# Tuning an antibody against a DUF4176 protein, swap by swap

The starting design is an antibody Fv, a VH domain paired with a VL domain, and the modelling finds no convincing way to seat it on its target, a DUF4176 domain-containing protein from Lactobacillales. Every structure here is predicted, and every verdict on binding is computed from those structures rather than measured.

Target: MVESKQLLPLGSIVLLEEGLQKLIIVGRGAIYRDQVTQEEVFADYMGAIYPIGVNPETTIFFQNENIDRVIFRGFSDEEEERFMEVYGKWEQELTISKKRPE

Starting design: VH: EVQLQQSGPELVKPGASVKVSCKASGYTFTSYYIYWVKQSHGKSLEWIGYINSNNGDTSYNQKFKGKATLTVDKSSSTAFMHLNSLTSEDSAVYYCARVPNRLLSAMKYWGQGTSVTVSS VL: DIVLTQSPASLAVSLGQRATISCKASQSVEILGVNALNWYQQKPGQPPKLLIYAASFRASAIPARFSGSGSGTDFTLNIHPVQEEDAATYYCQQLKEEPYTFGGGTKLEIK

The two are predicted to dock like this:
């Protein structure tokens, strides 16, 4: 039985462990090439600097485990609930390694 | 568990050099900076500089340019600080700390400190 | 360089009372909407321990009796109620610009 994983909604604002900058969640389930390792990796979240927004130079990928504090939990309705069901199946079938939560 | 293990105490003469090591474990060494901090007895903390553990890029407090040289050995996950031309003013406890390679990051994980004593 | 001036240099506080420590910066430490000021506790023979980051957020596992406030140039660390294990030296640090300077420290004693 696959354990259900609950992600924060889009628009949530967080602080990461050891980080001072507020981040707004603008993407979830990102697959990207890690610039350090050159591997394709999976991340729970893509964040942007709050309140500036998306900027390729400052976009941050991170995992649930990197979150120290949730400042604001984003909007959630029945579409979010349905998305999380689909996301859980998609993640369960993933063969790409999850980036270590650092 | 994140750990930064520093080398042991150093007792050295004026004019000599010392190399302090900071061995990292429990995390991906190349994903972080290593900051170095000086604390003279009975005095506050002074930021010396940092080194990017991935590519070796450094930045120094102007006060320590020419005094301190920061390097890393990725294969052993170890950062080094070389102090040259030692004087009594260099007697202090020196700390390493890891800092995420992200904007505006805190210094949460510190080494235990290395005491350097310069005596005539 | 941004100079951080802590006051008082030392204080003695009775068990259970409030300790208030000030840190004043020579210029604003605000950058990108964040007050880049952290607070540390240091006991003899130990490295500094992060207490508060970004002026007002407690680091993980830090007790609720520690709180930080302030913005721009004027910052305060409060400890209430003070406990025996809080006897230590407290430092502020700015992370707005290099060199990342520290305050001179405030020694807290339990009387």
């Amino acid at each position: 039985m696959v354990e259900s994983k609950q992600l924060l909604p889009l628009g949530s604002i967080v602080l990461l462990e050891e980080g001072l900058q507020k981040l707004i969640i603008v993407g979830r389930g990102a697959i990207y090439r890690d610039q350090v390792t050159q591997e394709e990796v999976f991340a729970d979240y893509m964040g942007a600097i709050y309140p500036i927004g998306v900027n390729p130079e400052t976009t941050i990928f991170f995992q649930n485990e990197n979150i120290d504090r949730v400042i604001f939990r984003g909007f959630s309705d029945e579409e979010e609930e349905r998305f999380m069901e689909v996301y859980g199946k998609w993640e369960q079938e993933l063969t790409i390694s999850k980036k270590r939560p650092e | 568990e994140v750990q930064l293990q520093q080398s042991g105490p150093e007792l050295v003469k004026p004019g000599a050099s010392v190399k302090v090591s900071c061995k990292a474990s429990g995390y991906t060494f190349t994903s972080y900076y290593i900051y170095w901090v000086k604390q003279s007895h009975g005095k506050s903390l002074e930021w010396i500089g940092y080194i990017n553990s991935n590519n070796g890029d450094t930045s120094y407090n102007q006060k320590f340019k020419g005094k301190a040289t920061l390097t890393v050995d990725k294969s052993s996950s170890t950062a080094f600080m070389h102090l040259n031309s030692l004087t009594s003013e260099d007697s202090a406890v020196y700390y390493c700390a890891r800092v995420p390679n992200r904007l505006l990051s805190a210094m949460k994980y510190w080494g235990q400190g290395t005491s350097v004593t310069v005596s005539s | 360089d941004i100079v951080l001036t802590q006051s008082p240099a030392s204080l003695a506080v009775s068990l259970g009372q409030r300790a208030t420590i000030s840190c004043k910066a020579s210029q604003s430490v605000e950058i990108l909407g964040v007050n880049a000021l952290n607070w540390y506790q240091q006991k003899p023979g130990q490295p500094p321990k992060l207490l508060i980051y970004a002026a007002s957020f407690r680091a993980s596992a830090i007790p609720a009796r520690f709180s930080g406030s302030g913005s721009g140039t004027d910052f305060t660390l409060n400890i209430h109620p003070v406990q025996e294990e809080d006897a230590a030296t407290y430092y502020c640090q700015q992370l707005k610009e290099e060199p990342y300077t520290f305050g001179g420290g405030t020694k807290l004693e339990i009387k």

Residues are numbered sequentially along each chain, not by an antibody scheme. Each mutant is built on the parent sequence, meaning the best design so far, and is compared with it.

## VH L104->H

Grafting VH L104->H onto the parent sequence loosens its predicted grip on the target. The swap puts a polar ring in place of a greasy side chain in CDR-H3. Neither version has a trustworthy pose, so no contact can explain the drop. Leucine stays.

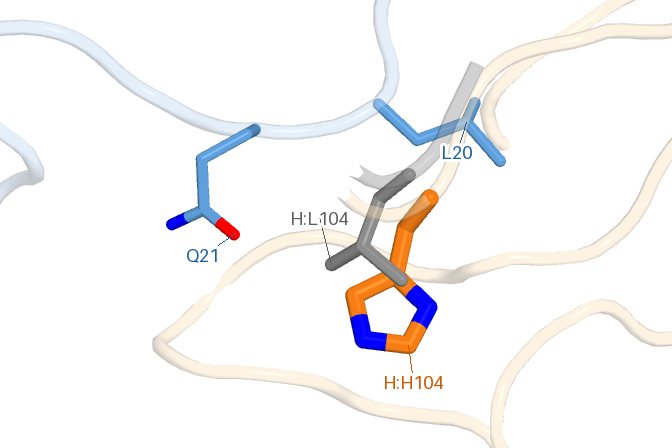
VH L104->H beside target L20 and Q21, with the old side chain in gray, the new one in orange and the target's residues in blue. Throughout, dashed lines are the polar contacts of just the one model drawn; a bond that most other predictions lack is treated as absent in the text.

## VL N38->Y

With VL N38->Y in place, modelled binding is weaker than for the parent sequence. Tyrosine brings a much larger surface to CDR-L1 than asparagine does, but the antibody's placement remains uncertain, and the swap is dropped.

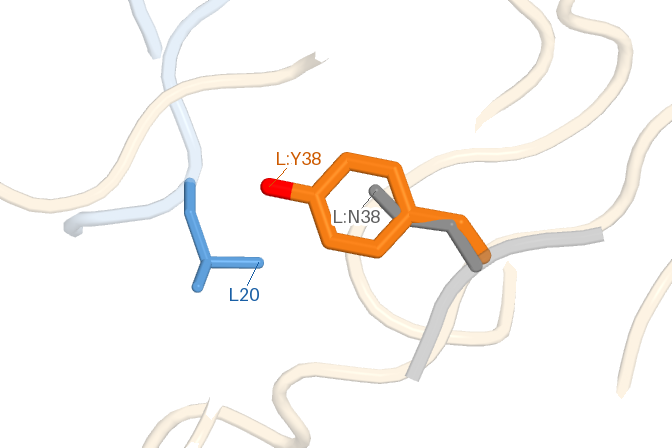
VL N38->Y, shown with target L20.

## VH L104->F

The VH L104->F mutant, modelled in complex with the target, is seemingly a weaker binder. Phenylalanine keeps this CDR-H3 position hydrophobic while making it bigger and flatter. No clear binding mode emerges, and the parent keeps its leucine.

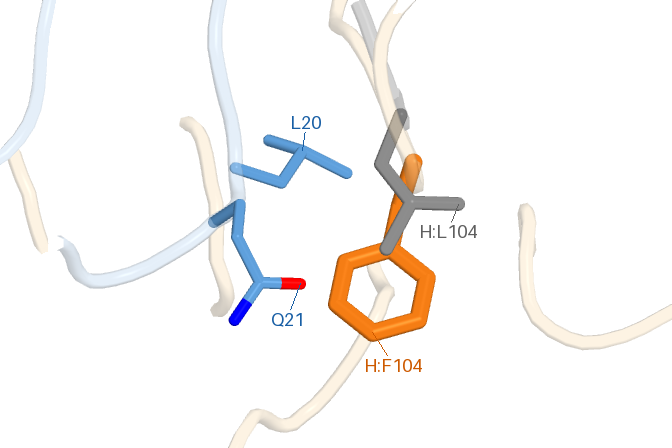
VH L104->F near target L20 and Q21.

## VH S105->N

Introduce VH S105->N and what you get is a decline in predicted binding. A small hydroxyl in CDR-H3 becomes a longer amide. Both can form hydrogen bonds, but the pose is too uncertain to assign either a partner. Serine is retained.

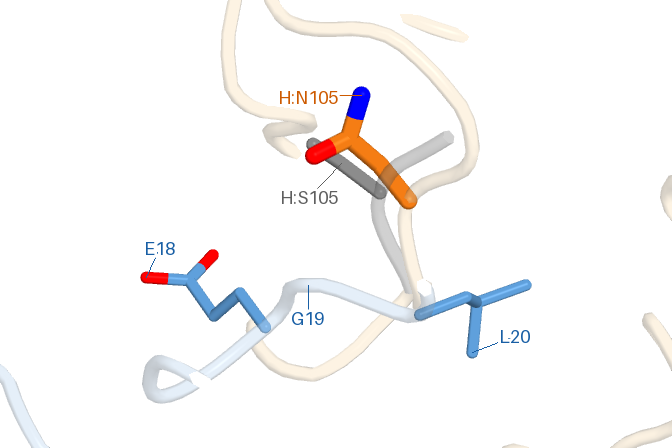
VH S105->N alongside target E18, G19 and L20.

## VL A36->W

The VL A36->W mutant's affinity is estimated to be lower than that of the parent sequence. Going from a methyl group to an indole adds a lot of bulk to CDR-L1, yet the antibody still has no definite resting place. The swap is discarded.

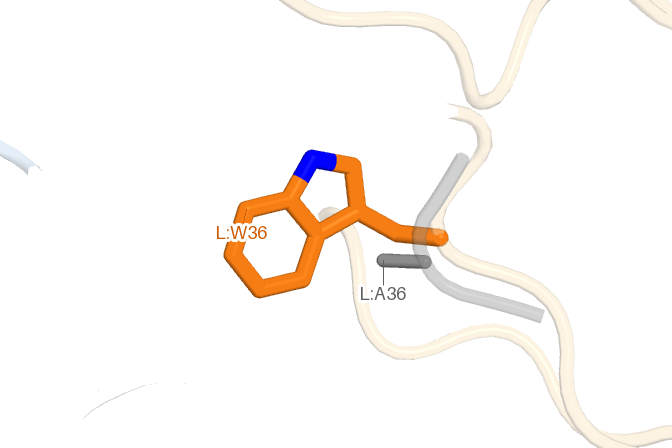
VL A36->W with the old binder laid onto the new pose, where no target residue is close enough to be drawn.

## VH P100->R

The computed grip of the VH P100->R mutant loosens. This swap both removes proline's constraint on the CDR-H3 backbone and adds a positive charge. Without a reliable complex, there is no telling which matters. The starting design remains the parent.

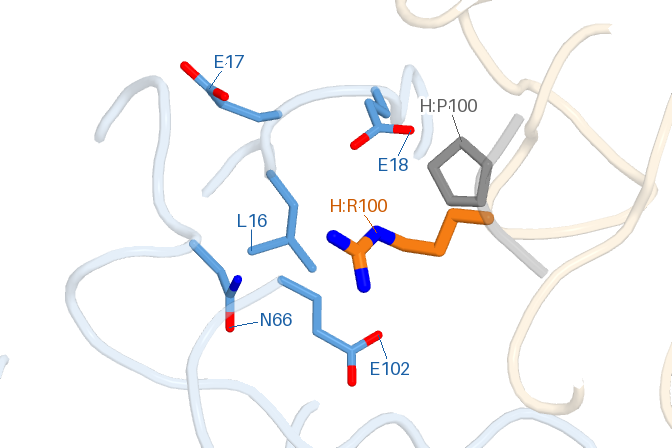
VH P100->R with target L16, E17, E18, N66 and E102.

## VL V34->D

Grafting VL V34->D onto the parent sequence greatly improves its predicted grip. Where the valine version has no settled pose, this one has a readable interface. The new CDR-L1 aspartate rests against target Q21 and K22, forms a salt bridge with that lysine and hydrogen-bonds to its backbone.

A carboxylate can pair with a positive side chain and accept a hydrogen bond from a backbone amide. Valine can do neither, which plausibly explains why aspartate holds the antibody in place. This mutant becomes the parent sequence.

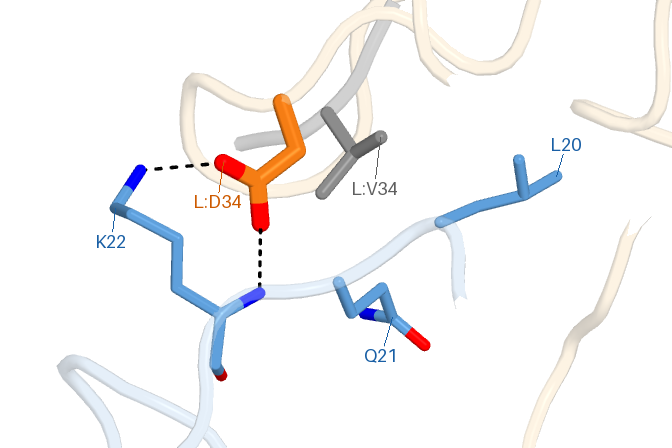
VL V34->D next to target L20, Q21 and K22.

## VH S31->E + VH L103->Y

With VH S31->E + VH L103->Y in place, binding is predicted to be stronger than for the parent sequence. In CDR-H1, the old serine only grazes target E102. The longer glutamate lies against it and forms a salt bridge with target K99, though it also comes near the like charge of target D34.

In CDR-H3, the old leucine leans on target L16 and I60. Tyrosine keeps L16, trades I60 for G19 and adds a hydrogen bond to the backbone of target E17. Elsewhere, VH T28 now meets target E102, VH Y32 hydrogen-bonds to it, and VH S105 bonds to the backbone of target E18. Either swap could account for the gain, and both are carried forward.

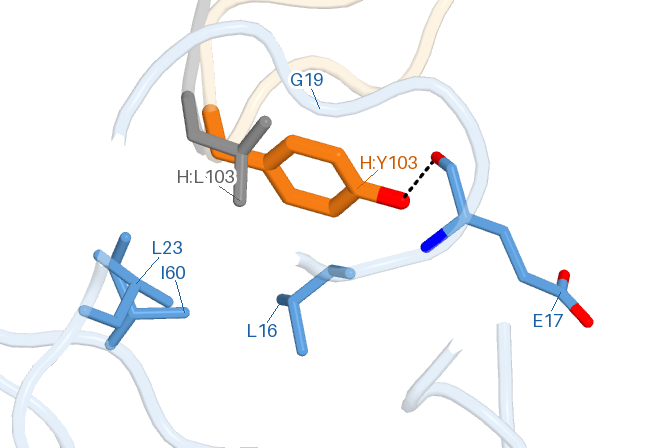
VH L103->Y among target L16, E17, G19, L23 and I60.

## VL D34->V

Modelled with the target, the VL D34->V mutant appears to be a far weaker binder. The restored valine touches target L20, but the salt bridge and backbone hydrogen bond to target K22 are gone. The losses reach the other chain too: VH T28 and E31 stop packing against target E102, and VH R102 loses its bond to the backbone of target F61. The recent VH swaps apparently cannot stand in for the aspartate, which stays.

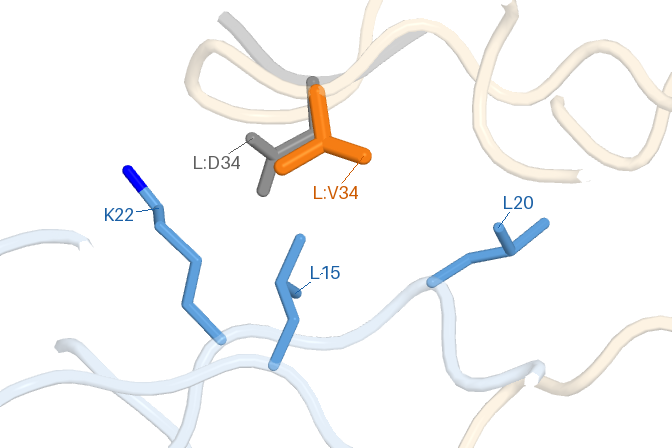
VL D34->V with target L15, L20 and K22, the old binder laid onto the new pose.

## VH L104->H, on the current parent

Introduce VH L104->H now and you get no real shift in predicted binding. Like leucine, histidine sits against target L20 and shares a backbone-to-backbone hydrogen bond with it. That bond uses no side-chain atoms, which may be why it survives. VH R102 gains a hydrogen bond to target N66, while VH T28, E31 and Y32 lose contacts with target E102. The parent is unchanged.

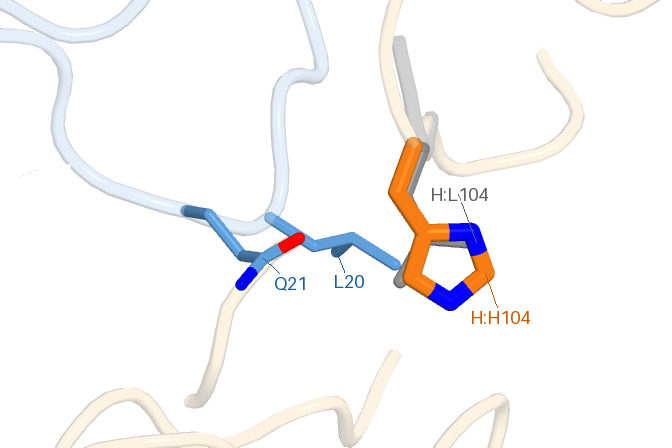
VH L104->H, drawn with target L20 and Q21.

## VH T30->A

The VH T30->A mutant's affinity is estimated to be higher than that of the parent sequence. Threonine at this CDR-H1 position makes no consistent contact with the target, whereas alanine nestles against target V36. A small nonpolar side chain probably suits that valine better than a branched one carrying a hydroxyl, so trimming a residue can create a contact. Alanine joins the parent sequence.

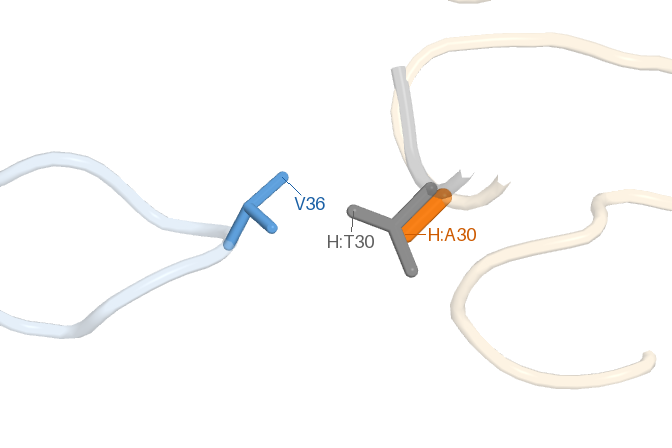
VH T30->A beside target V36.

## VL D34->I + VL L95->V

The modelled grip of the VL D34->I + VL L95->V mutant loosens sharply. Isoleucine lies against target L20 and Q21 but cannot reproduce aspartate's polar bonds to target K22. In CDR-L3, the shorter valine only brushes target L20, which leucine contacts properly.

VH shifts as well. Among other changes, VH R98 gains a salt bridge with target E18, while VH Y103 comes away from target L16. The earlier reversion makes the missing aspartate the likely culprit, although the CDR-L3 swap may contribute. Neither is kept.

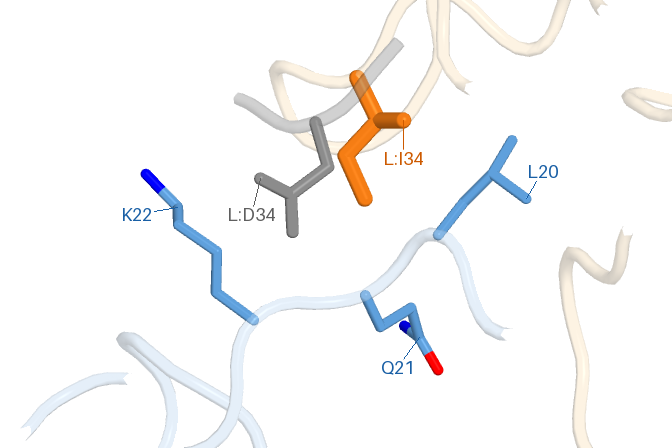
VL D34->I near target L20, Q21 and K22.

## VH Y27->W

Grafting VH Y27->W onto the parent sequence leaves its predicted grip essentially unchanged. This CDR-H1 tyrosine only skims target R100 and E102, and tryptophan skims E102 alone. The position seems too peripheral for a larger ring to pay off, so tyrosine stays.

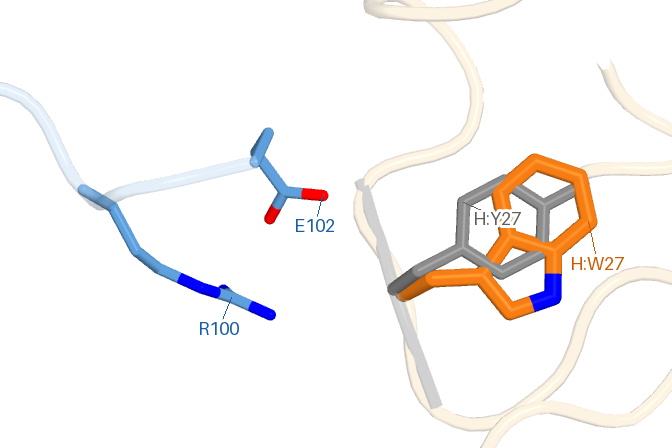
VH Y27->W with target R100 and E102.

## VL D34->V, on the current parent

With VL D34->V in place, computed binding is far weaker than for the parent sequence, which now includes VH A30. Valine rests on target L20 and K22, but forms neither the salt bridge nor the hydrogen bond. Simply touching the lysine appears not to be enough. Around target E102, VH T28 gains a hydrogen bond through its backbone, while VH Y32 and R102 lose theirs and VH E31 trades packing for a like-charge encounter. Aspartate is retained.

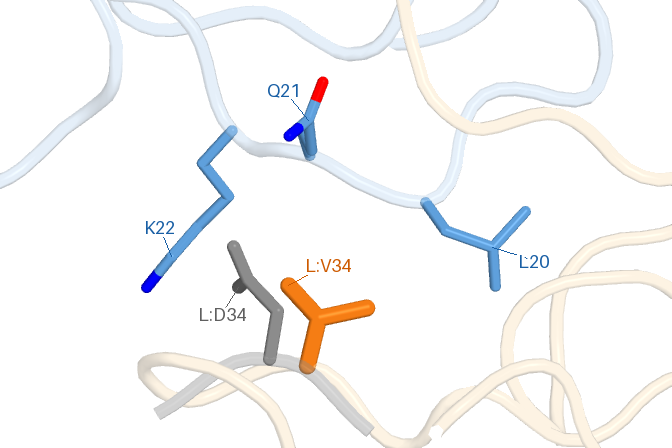
VL D34->V alongside target L20, Q21 and K22.

## VL L32->I + VL A36->L

The VL L32->I + VL A36->L mutant, modelled on the target, is seemingly no different as a binder. Both CDR-L1 swaps add local contact. Isoleucine reaches target P51 as well as the I52 that leucine already touches, and VL L36 presses on target L20, which alanine hardly reaches. However, VH L104 loses its own packing against L20, so the gains and the loss may cancel. The pair is left out.

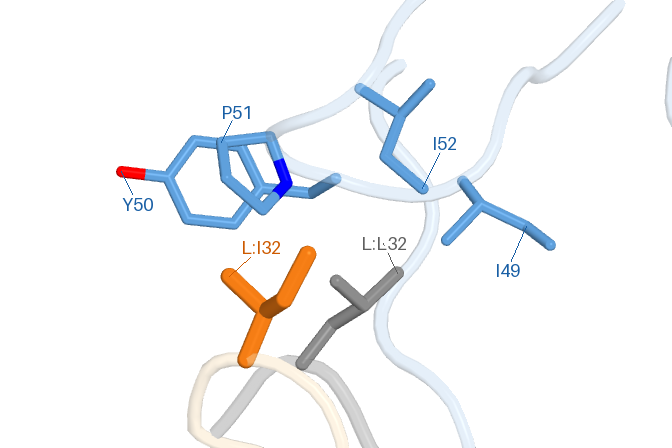
VL L32->I beside target I49, Y50, P51 and I52.

## VL D34->T

Introduce VL D34->T and the result is a steep decline in predicted binding. Threonine makes only glancing contact with target L20 and K22, losing aspartate's bonds to the lysine, and VL A54 slips off target L20. Threonine is polar but neutral, which suggests that a hydroxyl cannot replace the carboxylate here. Like valine and isoleucine, it also branches close to the backbone, so shape may matter alongside charge. The swap is rejected.

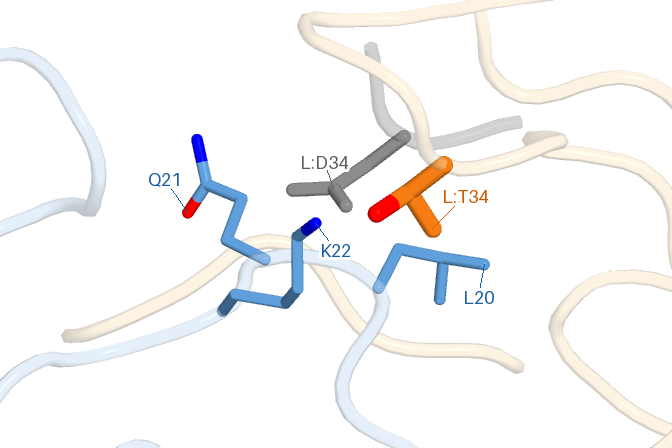
VL D34->T with target L20, Q21 and K22.

## VH L104->F, on the current parent

The VH L104->F mutant's estimated affinity is lower than that of the parent sequence. Phenylalanine preserves leucine's packing and backbone hydrogen bond with target L20, so the local contacts do not explain the drop. Farther away, VH E31, Y32 and R102 lose contacts with target E102, and VH E31 ends up close to its like charge. The bigger ring may nudge the pose, though histidine also disturbs that region without a clear penalty. Leucine stays.

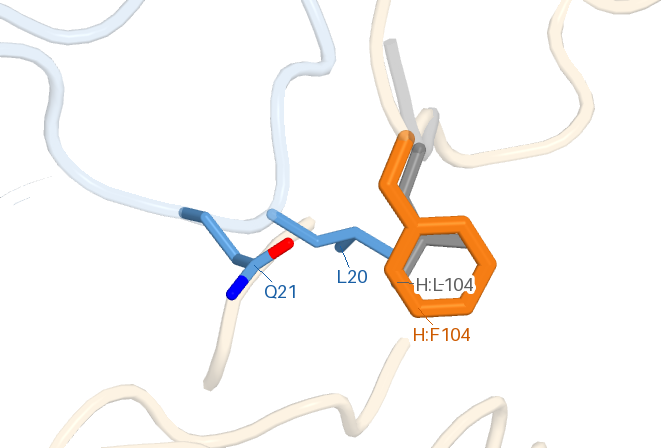
VH L104->F, shown with target L20 and Q21.

## The resulting design

The best design overall carries VH T30->A + VH S31->E + VH L103->Y + VL V34->D. It is predicted to bind far better than the starting design, and its interface is modelled with confidence.

Final design: VH: EVQLQQSGPELVKPGASVKVSCKASGYTFAEYYIYWVKQSHGKSLEWIGYINSNNGDTSYNQKFKGKATLTVDKSSSTAFMHLNSLTSEDSAVYYCARVPNRYLSAMKYWGQGTSVTVSS VL: DIVLTQSPASLAVSLGQRATISCKASQSVEILGDNALNWYQQKPGQPPKLLIYAASFRASAIPARFSGSGSGTDFTLNIHPVQEEDAATYYCQQLKEEPYTFGGGTKLEIK

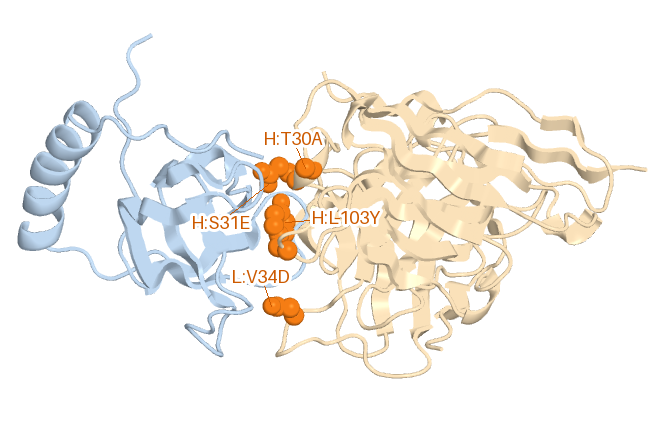
The whole final complex, with the target in pale blue, the binder in pale orange and the side chains that differ from the start as orange spheres.

## What this target wants from a binder

Above all, the predictions favor aspartate at VL position 34, where it engages both the charge and the backbone of target K22.

Next door, the target loop from E17 to L20 offers backbone hydrogen bonds to CDR-H3, through VH Y103, L104, S105 and A106, while VH K108 pairs with the charge of target E18. The models surround target L20 with modest aliphatic side chains: VH L104, VL A54 and VL L95. Other contacts broaden the site, with VL L32 on target I52, VL Y53 hydrogen-bonded to target D68, and VL F57 across target L15, R69 and I71. Many of these positions are never varied, so their importance is inferred from the structure alone.

In CDR-H1, the predictions favor a small alanine at VH position 30 against target V36, with VH T28 and Y32 supplying hydrogen bonds to target E102. They also favor acidic VH E31 near target K99 together with aromatic VH Y103 on target L16, a benefit seen only as a pair.

The clearest thing to avoid is a neutral, branched replacement for VL D34, since every such mutant has far weaker predicted binding. Phenylalanine at VH position 104 is also disfavored, and extra bulk at VH position 27 or VL position 36 brings no computed gain in the mutants tried. On this surface, the predictions favor well-placed charges and backbone hydrogen bonds over size alone.